Target: phage tail tube protein GTA-gp10 from Pseudomonadota, possibly a single domain of it.

Target sequence: MMPEIVTDHAGRKLQLRRLGVVEQMRLFKALGPELSANEAYMRGAMIGAAVAMIDGVPVPFPTNEATLEAVLERIGLGAMPAILAALQPPDDASLAAQAGN

Starting nanobody, numbered sequentially along the chain: EVQLVESGGGLVQPGGSLRLSCAASGFISFTSILSWVRQAPGKGLEWVSYINLLIGTTNYADSVKGRFTISRDNSKNTLYLQMNSLRAEDTASYYCARRDVFEPDLEVWGQGTLVTVSS

The predicted pose of the binder on its target:
Amino acid sequence: MMPEIVTDHAGRKLQLRRLGVVEQMRLFKALGPELSANEAYMRGAMIGAAVAMIDGVPVPFPTNEATLEAVLERIGLGAMPAILAALQPPDDASLAAQAGN
Amino acid sequence: EVQLVESGGGLVQPGGSLRLSCAASGFISFTSILSWVRQAPGKGLEWVSYINLLIGTTNYADSVKGRFTISRDNSKNTLYLQMNSLRAEDTASYYCARRDVFEPDLEVWGQGTLVTVSS
Repeated sequence: MMPEIVTDHAGRKLQLRRLGVVEQMRLFKALGPELSANEAYMRGAMIGAAVAMIDGVPVPFPTNEATLEAVLERIGLGAMPAILAALQPPDDASLAAQAGN
Repeated sequence: EVQLVESGGGLVQPGGSLRLSCAASGFISFTSILSWVRQAPGKGLEWVSYINLLIGTTNYADSVKGRFTISRDNSKNTLYLQMNSLRAEDTASYYCARRDVFEPDLEVWGQGTLVTVSS
């Protein structure tokens, strides 16, 4: 489903992490009620929080607005095409064919 | 827990139009991918269209591009598929599905709605 590692245009290796329910809730808490209500901001926040490592260097999970923005700065706009491509579903019409339908 | 229910299928002449609805009961996270998938009689599943809510992108299979439009009404928690210029080969059971970008095991399917395109 989601690839574990992507390579950006500059050749950096970005390792992605799963954002399950607990991680998503932690991010809502970290950003507080005003930013968490901003859907566009939260989309960027989820994308940024999904990066676990860059070239083997850990990226801490964001704990507030400032640490999220620092993470986004490290990721940079140049990595976005690779990250966004990894977050799309595979184009596979045979995905989990219904069991014996 | 999310449940999905499709509606709007029926019999339509070639060149006609239909709008399918997929009503969700329960929470749909903005990390969801909402999809339409169809199965023609005696054939396998064919992916039709999706909306990736996290990224805000849509995509279509080449066979329907330009004729079908996927959309969502956030206030009604409902996914739509507008089908125009229908052809006989569009005859199928149409299913909506939801999955999470980050948790692929959170896949839910509806029971389907039948679309028949026939003279």

Every structure and verdict here reflects a computer model's picture of the interface, and none comes from an experiment.

## Variant 1

The binder's CDR3 residue Phe102 rests against target Leu19, Ala50 and Leu87, while its Glu107 has no steady partner. Is the p.Phe102Leu/p.Glu107Tyr variant worth pursuing for binding?

Prediction: No, it binds far worse, and the starting design remains the baseline. The model cannot place this variant reliably. Leucine may be too small to fill the hydrophobic space the ring occupies, though either edit could be responsible.

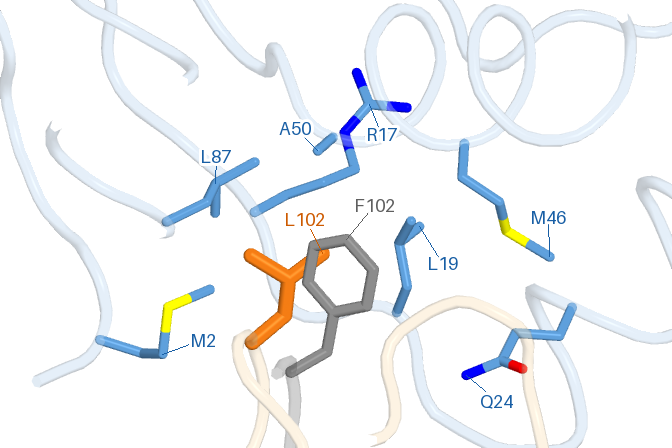
Binder edit p.Phe102Leu near target Leu19, Ala50 and Leu87, with the old side chain gray, the new one orange and target residues blue. Dashes in these pictures mark polar contacts in a single prediction; only those that persist from model to model count as bonds in the text.

## Variant 2

In the binder's CDR1, Thr31 touches target Met46 and Ile33 touches target Pro89. Any binding penalty from p.Thr31Ile/p.Ile33Val?

Prediction: Yes, a penalty, and no dependable pose emerges. Isoleucine may crowd position 31, or the shorter valine may fall short of target Pro89.

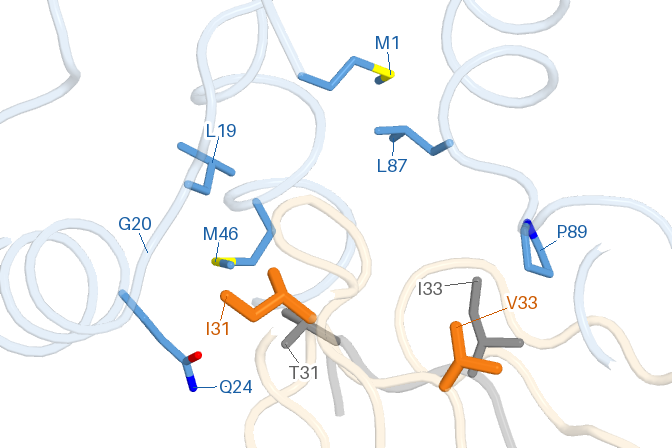
Binder edits p.Thr31Ile/p.Ile33Val near target Met46 and Pro89.

## Variant 3

Neither Gly56 in the binder's CDR2 nor Glu107 in its CDR3 makes lasting contact with the target. Is p.Gly56Glu/p.Glu107Tyr likely to strengthen binding?

Prediction: Yes, likely, and this becomes the baseline. Binder Glu56 forms a salt bridge with target Arg43, and binder Tyr107 lies against target Gln98 and Ala99. Binder Glu103 also pairs with target Arg18. Both charge pairing and added surface contact could contribute. Since Tyr107 is tolerated here, Leu102 looks the likelier problem in variant 1.

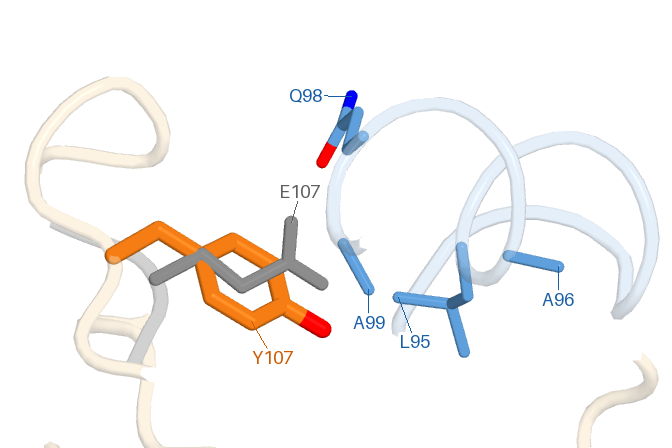
Binder edit p.Glu107Tyr near target Leu95, Gln98 and Ala99.

## Variant 4

Binder Glu56 pairs with target Arg43, while binder Glu103 pairs with target Arg18 and touches target Gly20. Is the p.Glu56Gly/p.Glu103Tyr variant worth pursuing for binding?

Prediction: No, it binds worse, so both glutamates stay. Gly56 only grazes target Arg43, and Tyr103 leans on target Arg18 without offering an opposite charge. Losing the salt bridges probably explains the decline, though their shares cannot be separated.

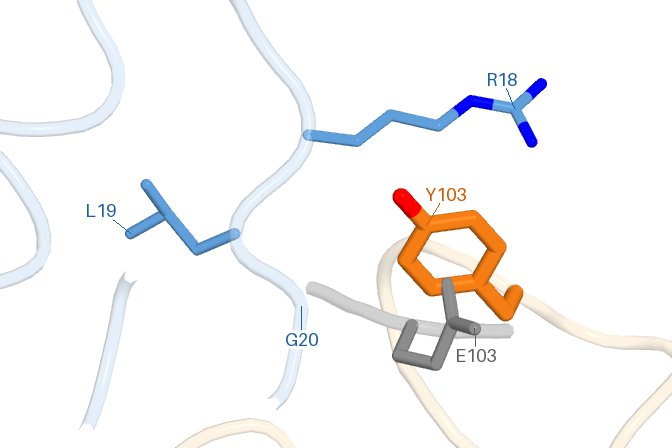
Binder edit p.Glu103Tyr near target Arg18 and Gly20.

## Variant 5

Binder Phe30, in CDR1, covers target Phe28, Glu39, Met42, Arg43 and Met46. Binder Tyr50, in CDR2, sits against target Pro89. Any binding penalty from p.Phe30Arg/p.Tyr50Phe?

Prediction: Yes, there is a cost, and the baseline stands. Arg30 retains only the target's methionines, while Phe50 contacts target Gln88 instead of Pro89. A positive side chain plausibly suits this largely hydrophobic patch poorly, especially beside target Arg43. Removing the tyrosine hydroxyl may matter too.

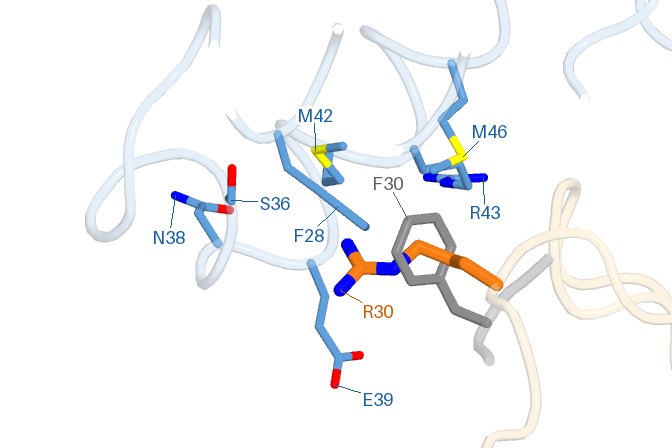
Binder edit p.Phe30Arg near target Phe28, Met42, Arg43 and Met46.

## Variant 6

Binder Tyr50 meets target Pro89, and binder Glu103 holds its salt bridge to target Arg18. Is p.Tyr50Leu/p.Glu103Gln likely to strengthen binding?

Prediction: No, it probably weakens it. Leu50 merely brushes target Gln88 and Pro89, and Gln103 skims target Leu19, Gly20 and Val21. Glutamine keeps glutamate's shape but lacks its charge, and leucine lacks a flat ring to lay against proline, so either loss could hurt.

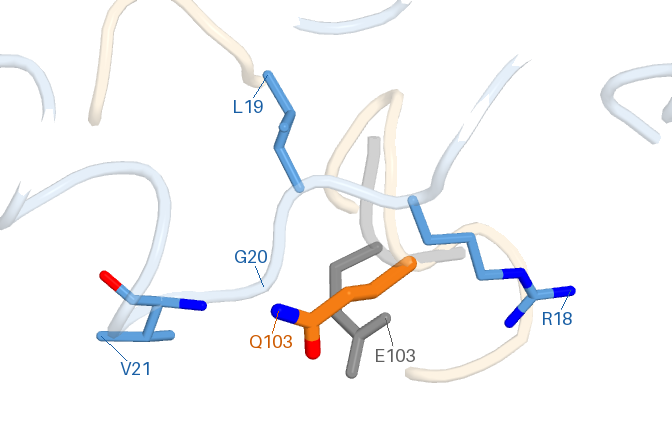
Binder edit p.Glu103Gln near target Arg18, Gly20 and Val21.

## Variant 7

In the binder's CDR3, Arg99 lightly touches target Met1, Pro89, Pro90, Leu95 and Gln98, and Val101 rests on target Leu87. Is the p.Arg99Thr/p.Val101Ile variant worth pursuing for binding?

Prediction: No, it binds less well than the baseline. Thr99 just reaches target Gln98, and Ile101 keeps the contact with target Leu87. Some contacts disappear elsewhere and others form, leaving no clear explanation.

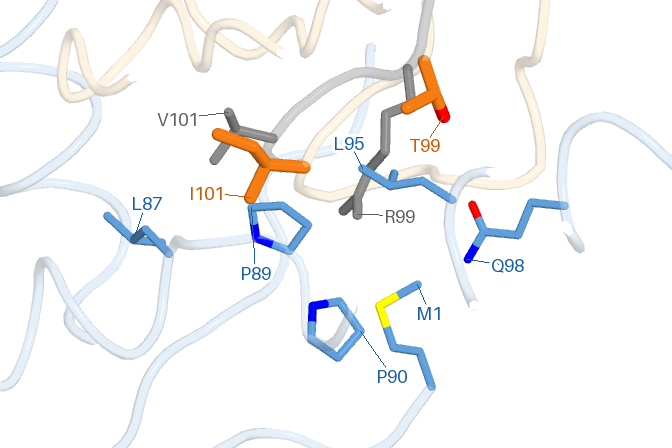
Binder edits p.Arg99Thr/p.Val101Ile near target Leu87 and Gln98.

## Variant 8

Binder Leu54, in CDR2, lies against target Arg43 and hydrogen-bonds to it through the backbone. Binder Glu56 pairs with the same arginine. Any binding penalty from p.Leu54Asp/p.Glu56Tyr?

Prediction: Yes, a heavy one, with no trustworthy pose. Aspartate might seem a natural partner for arginine, but target Ile47 and Leu87 are also nearby and probably make this a poor place for a charge. Tyr56, meanwhile, cannot form a salt bridge.

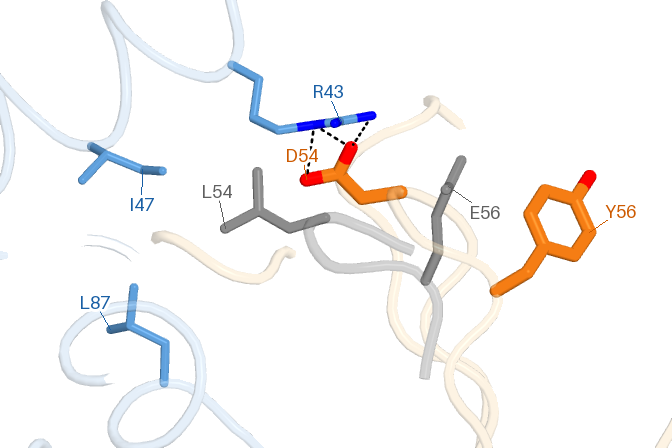
Binder edits p.Leu54Asp/p.Glu56Tyr near target Arg43, Ile47 and Leu87.

## Variant 9

Binder Thr31 grazes target Gln24 and Met46. Binder Phe102 nestles among target Leu19, Met46, Ala50 and Leu87, with a backbone-to-backbone hydrogen bond to that Leu19. Is p.Thr31Ile/p.Phe102Leu likely to strengthen binding?

Prediction: No, it probably weakens it greatly, and the binder's placement becomes uncertain. Each edit has already appeared in a poorer variant. The result again suggests that hydrophobicity alone is not enough at position 102.

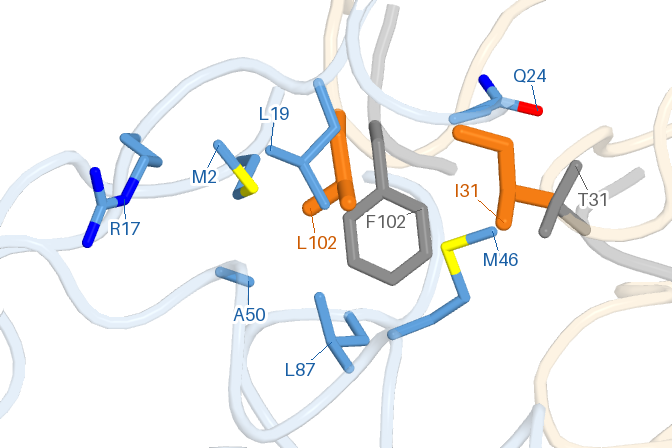
Binder edits p.Thr31Ile/p.Phe102Leu near target Leu19, Gln24, Met46 and Leu87.

## Variant 10

Binder Ile55, in CDR2, contacts target Gln88, and binder Val101 contacts target Leu87. Is the p.Ile55Tyr/p.Val101Ile variant worth pursuing for binding?

Prediction: No, it binds much worse and finds no convincing pose. Variant 7 retains a pose with Ile101, so suspicion falls more on Tyr55, whose ring may be too bulky beside target Leu84 and Gln88.

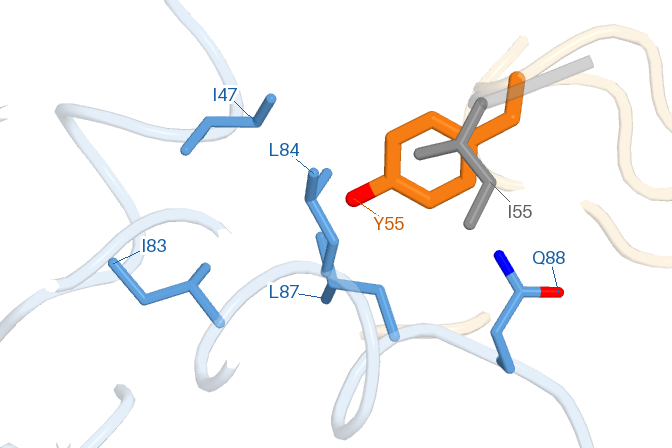
Binder edit p.Ile55Tyr near target Leu84, Leu87 and Gln88.

## Variant 11

Binder Thr31 sits at the edge of target Gln24 and Met46, with binder Val101 against target Leu87. Any binding penalty from p.Thr31Phe/p.Val101Ile?

Prediction: Yes, a severe one, and the model settles on no clear arrangement. Both edits add bulk, and position 31 may lack room for a ring.

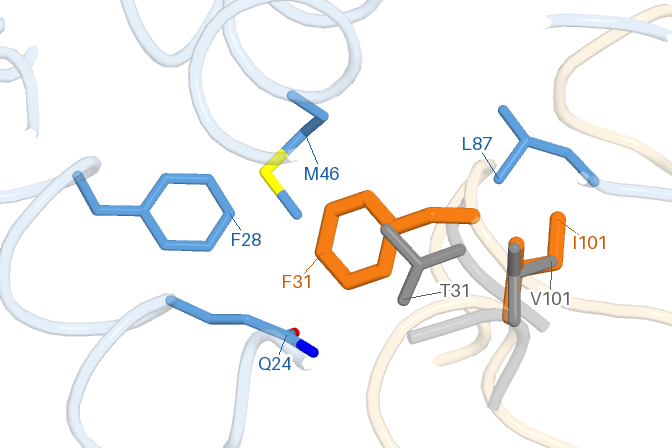
Binder edits p.Thr31Phe/p.Val101Ile near target Gln24, Met46 and Leu87.

## Variant 12

Binder Ile55 touches target Gln88, and binder Asp105, in CDR3, makes a salt bridge with target Arg18. Is p.Ile55Thr/p.Asp105Pro likely to strengthen binding?

Prediction: Yes, it probably does, and both edits join the baseline. Thr55 hydrogen-bonds to target Gln88 and fits against target Leu84 and Leu87. Its hydroxyl and methyl groups seem well matched to this mixed surface. Pro105 gives up the salt bridge and only brushes target Met1, but might stiffen the loop. Neither edit can be credited alone.

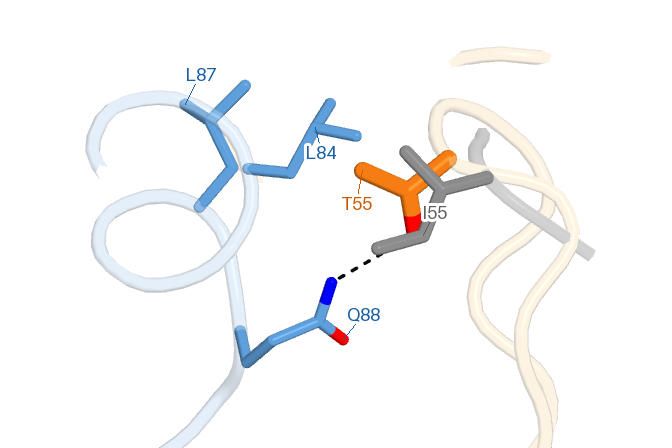
Binder edit p.Ile55Thr near target Leu84, Leu87 and Gln88.

## Variant 13

Binder Asn52, in CDR2, hydrogen-bonds to target Gln88 and the backbone of target Leu87. Binder Phe102 contacts target Leu19, Ala50 and Leu87. Is the p.Asn52His/p.Phe102Tyr variant worth pursuing for binding?

Prediction: No, it binds far worse, without a reliable pose. Histidine may not reproduce asparagine's hydrogen-bond geometry, and tyrosine could push a hydroxyl into a nonpolar pocket.

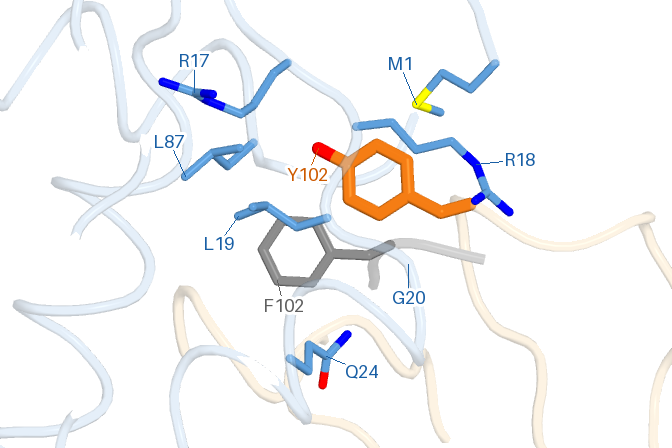
Binder edit p.Phe102Tyr near target Leu19, Gln24 and Leu87.

## Variant 14

Binder Asn52 still bonds to target Leu87 and Gln88, and binder Phe102 still occupies the target's Leu19 pocket. Any binding penalty from p.Asn52Arg/p.Phe102Met?

Prediction: Yes, a large one, and the binder shifts position. Arg52 leans on target Gln88 and hydrogen-bonds to the backbone of target Pro89. Met102 lies along target Arg18 and Leu19, away from Ala50 and Leu87. These long, flexible side chains seem unable to hold the original fit.

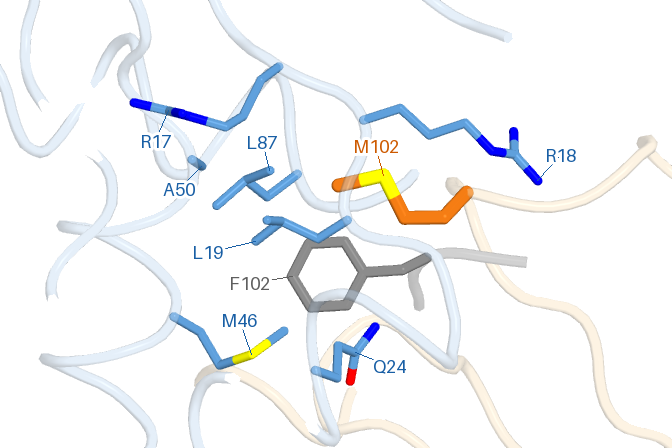
Binder edit p.Phe102Met near target Arg18, Leu19, Ala50 and Leu87.

## Variant 15

Binder Leu54 rests on target Arg43 and Ile47, while binder Pro104, in CDR3, scarcely reaches target Arg18. Is p.Leu54Phe/p.Pro104Thr likely to strengthen binding?

Prediction: Yes, likely, making this the new baseline. Phe54 spans target Arg43, Met46, Ile47 and Leu87, and its backbone hydrogen-bonds to that arginine. Binder Phe102 regains its backbone bond to target Leu19. Thr104 remains peripheral, so fuller hydrophobic packing at 54 is a plausible explanation, although the edits are not tested separately.

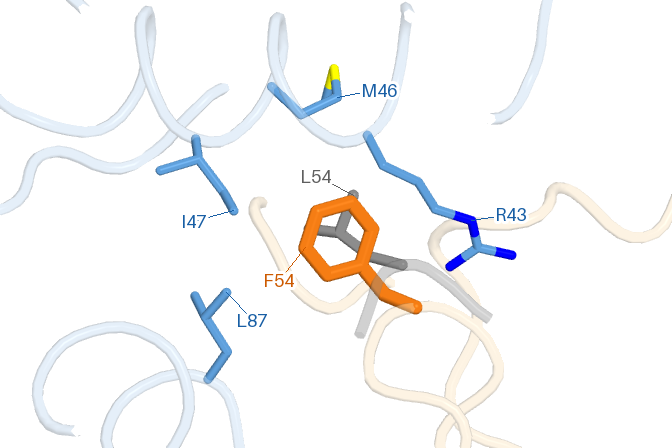
Binder edit p.Leu54Phe near target Arg43, Met46, Ile47 and Leu87.

## Variant 16

Binder Phe102 is surrounded by target Leu19, Met46, Ala50 and Leu87, and binder Pro105 grazes target Arg18. Is the p.Phe102Tyr/p.Pro105Leu variant worth pursuing for binding?

Prediction: No, it binds much more weakly and cannot be placed with confidence. The extra hydroxyl at 102 is again suspect, though losing proline could also loosen the loop.

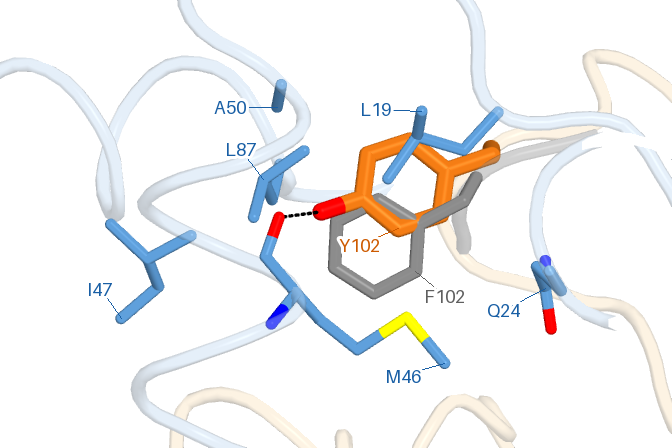
Binder edit p.Phe102Tyr near target Leu19, Met46, Ala50 and Leu87.

## Variant 17

Binder Phe30 lies across target Glu39, Met42, Arg43 and Met46, while binder Phe102 fills the pocket by target Leu19. Any binding penalty from p.Phe30Glu/p.Phe102Tyr?

Prediction: Yes, a steep one, again with no credible pose. Both edits bring polarity to hydrophobic contacts, and target Glu39 might repel the new glutamate.

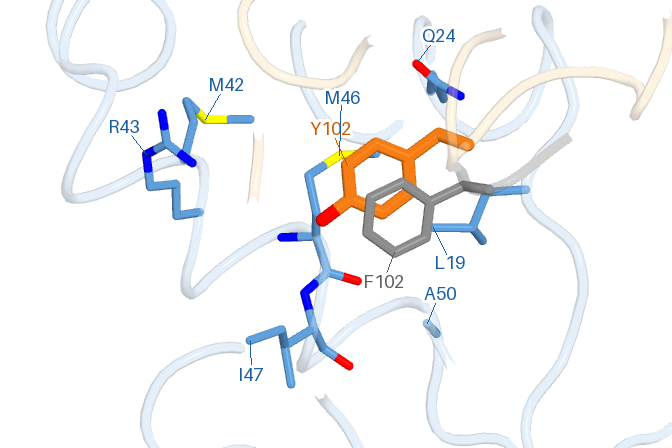
Binder edit p.Phe102Tyr near target Leu19, Met46 and Ala50, with the variant laid onto the earlier design's pose.

## Variant 18

Binder Thr31 touches target Met46, and binder Thr55 contacts and hydrogen-bonds to target Gln88. Is p.Thr31Met/p.Thr55Asn likely to strengthen binding?

Prediction: No, it probably weakens it sharply, so the baseline holds. Met31 reaches target Gln24 and Met46, but binder Phe30 loses its own contact with that methionine. Asn55 drops the hydrogen bond and only skims target Arg43, Leu84 and Gln88. Position 55 seems to need threonine's shape as well as polarity, and Met31 may crowd its neighbor.

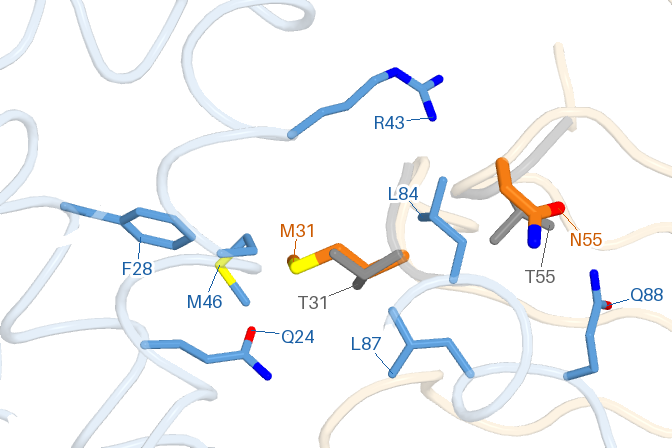
Binder edits p.Thr31Met/p.Thr55Asn near target Gln24, Met46 and Gln88.

## What does this target want from a binder?

The best design overall is variant 15, carrying p.Leu54Phe/p.Thr55 in place of the starting Leu54 and Ile55, along with p.Gly56Glu/p.Pro104Thr/p.Asp105Pro/p.Glu107Tyr. It is predicted to bind far better than the start, with moderate confidence in the modelled interface.

Its sequence: EVQLVESGGGLVQPGGSLRLSCAASGFISFTSILSWVRQAPGKGLEWVSYINLFTETTNYADSVKGRFTISRDNSKNTLYLQMNSLRAEDTASYYCARRDVFETPLYVWGQGTLVTVSS

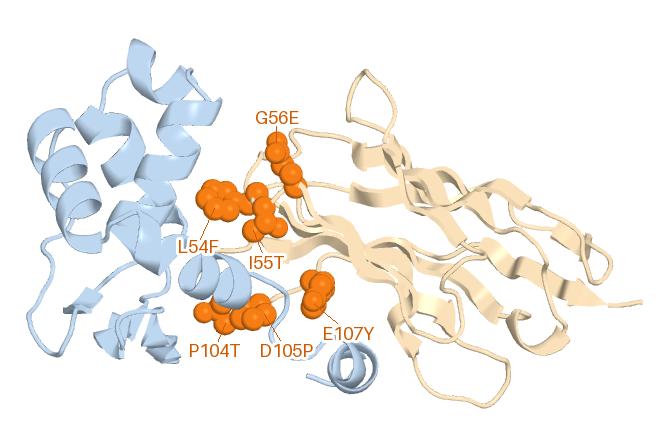
The final complex, with the target pale blue, the binder pale orange and side chains that differ from the start as orange spheres.

The predictions favor phenylalanines at binder positions 30, 54 and 102, covering the target's hydrophobic surface around Leu19, Met42, Met46, Ile47, Ala50 and Leu87. Phe102 looks least negotiable: every variant replacing it with leucine, methionine or tyrosine fares far worse.

Around that core, they favor binder Tyr50, Asn52, Thr55 and Thr57 as hydrogen-bond partners for target Gln88. They also favor glutamates at binder 56, paired with target Arg43, and 103, near target Arg18, although the latter's final hydrogen bond runs through its backbone. Binder Tyr107 and the framework's Val37 and Trp47 add packing on target Leu95.

The predictions discourage charges at binder 30 and 54, larger side chains at 31, 52 and 101, and tyrosine or asparagine at 55. Because every variant pairs edits, these preferences for individual positions remain inferences.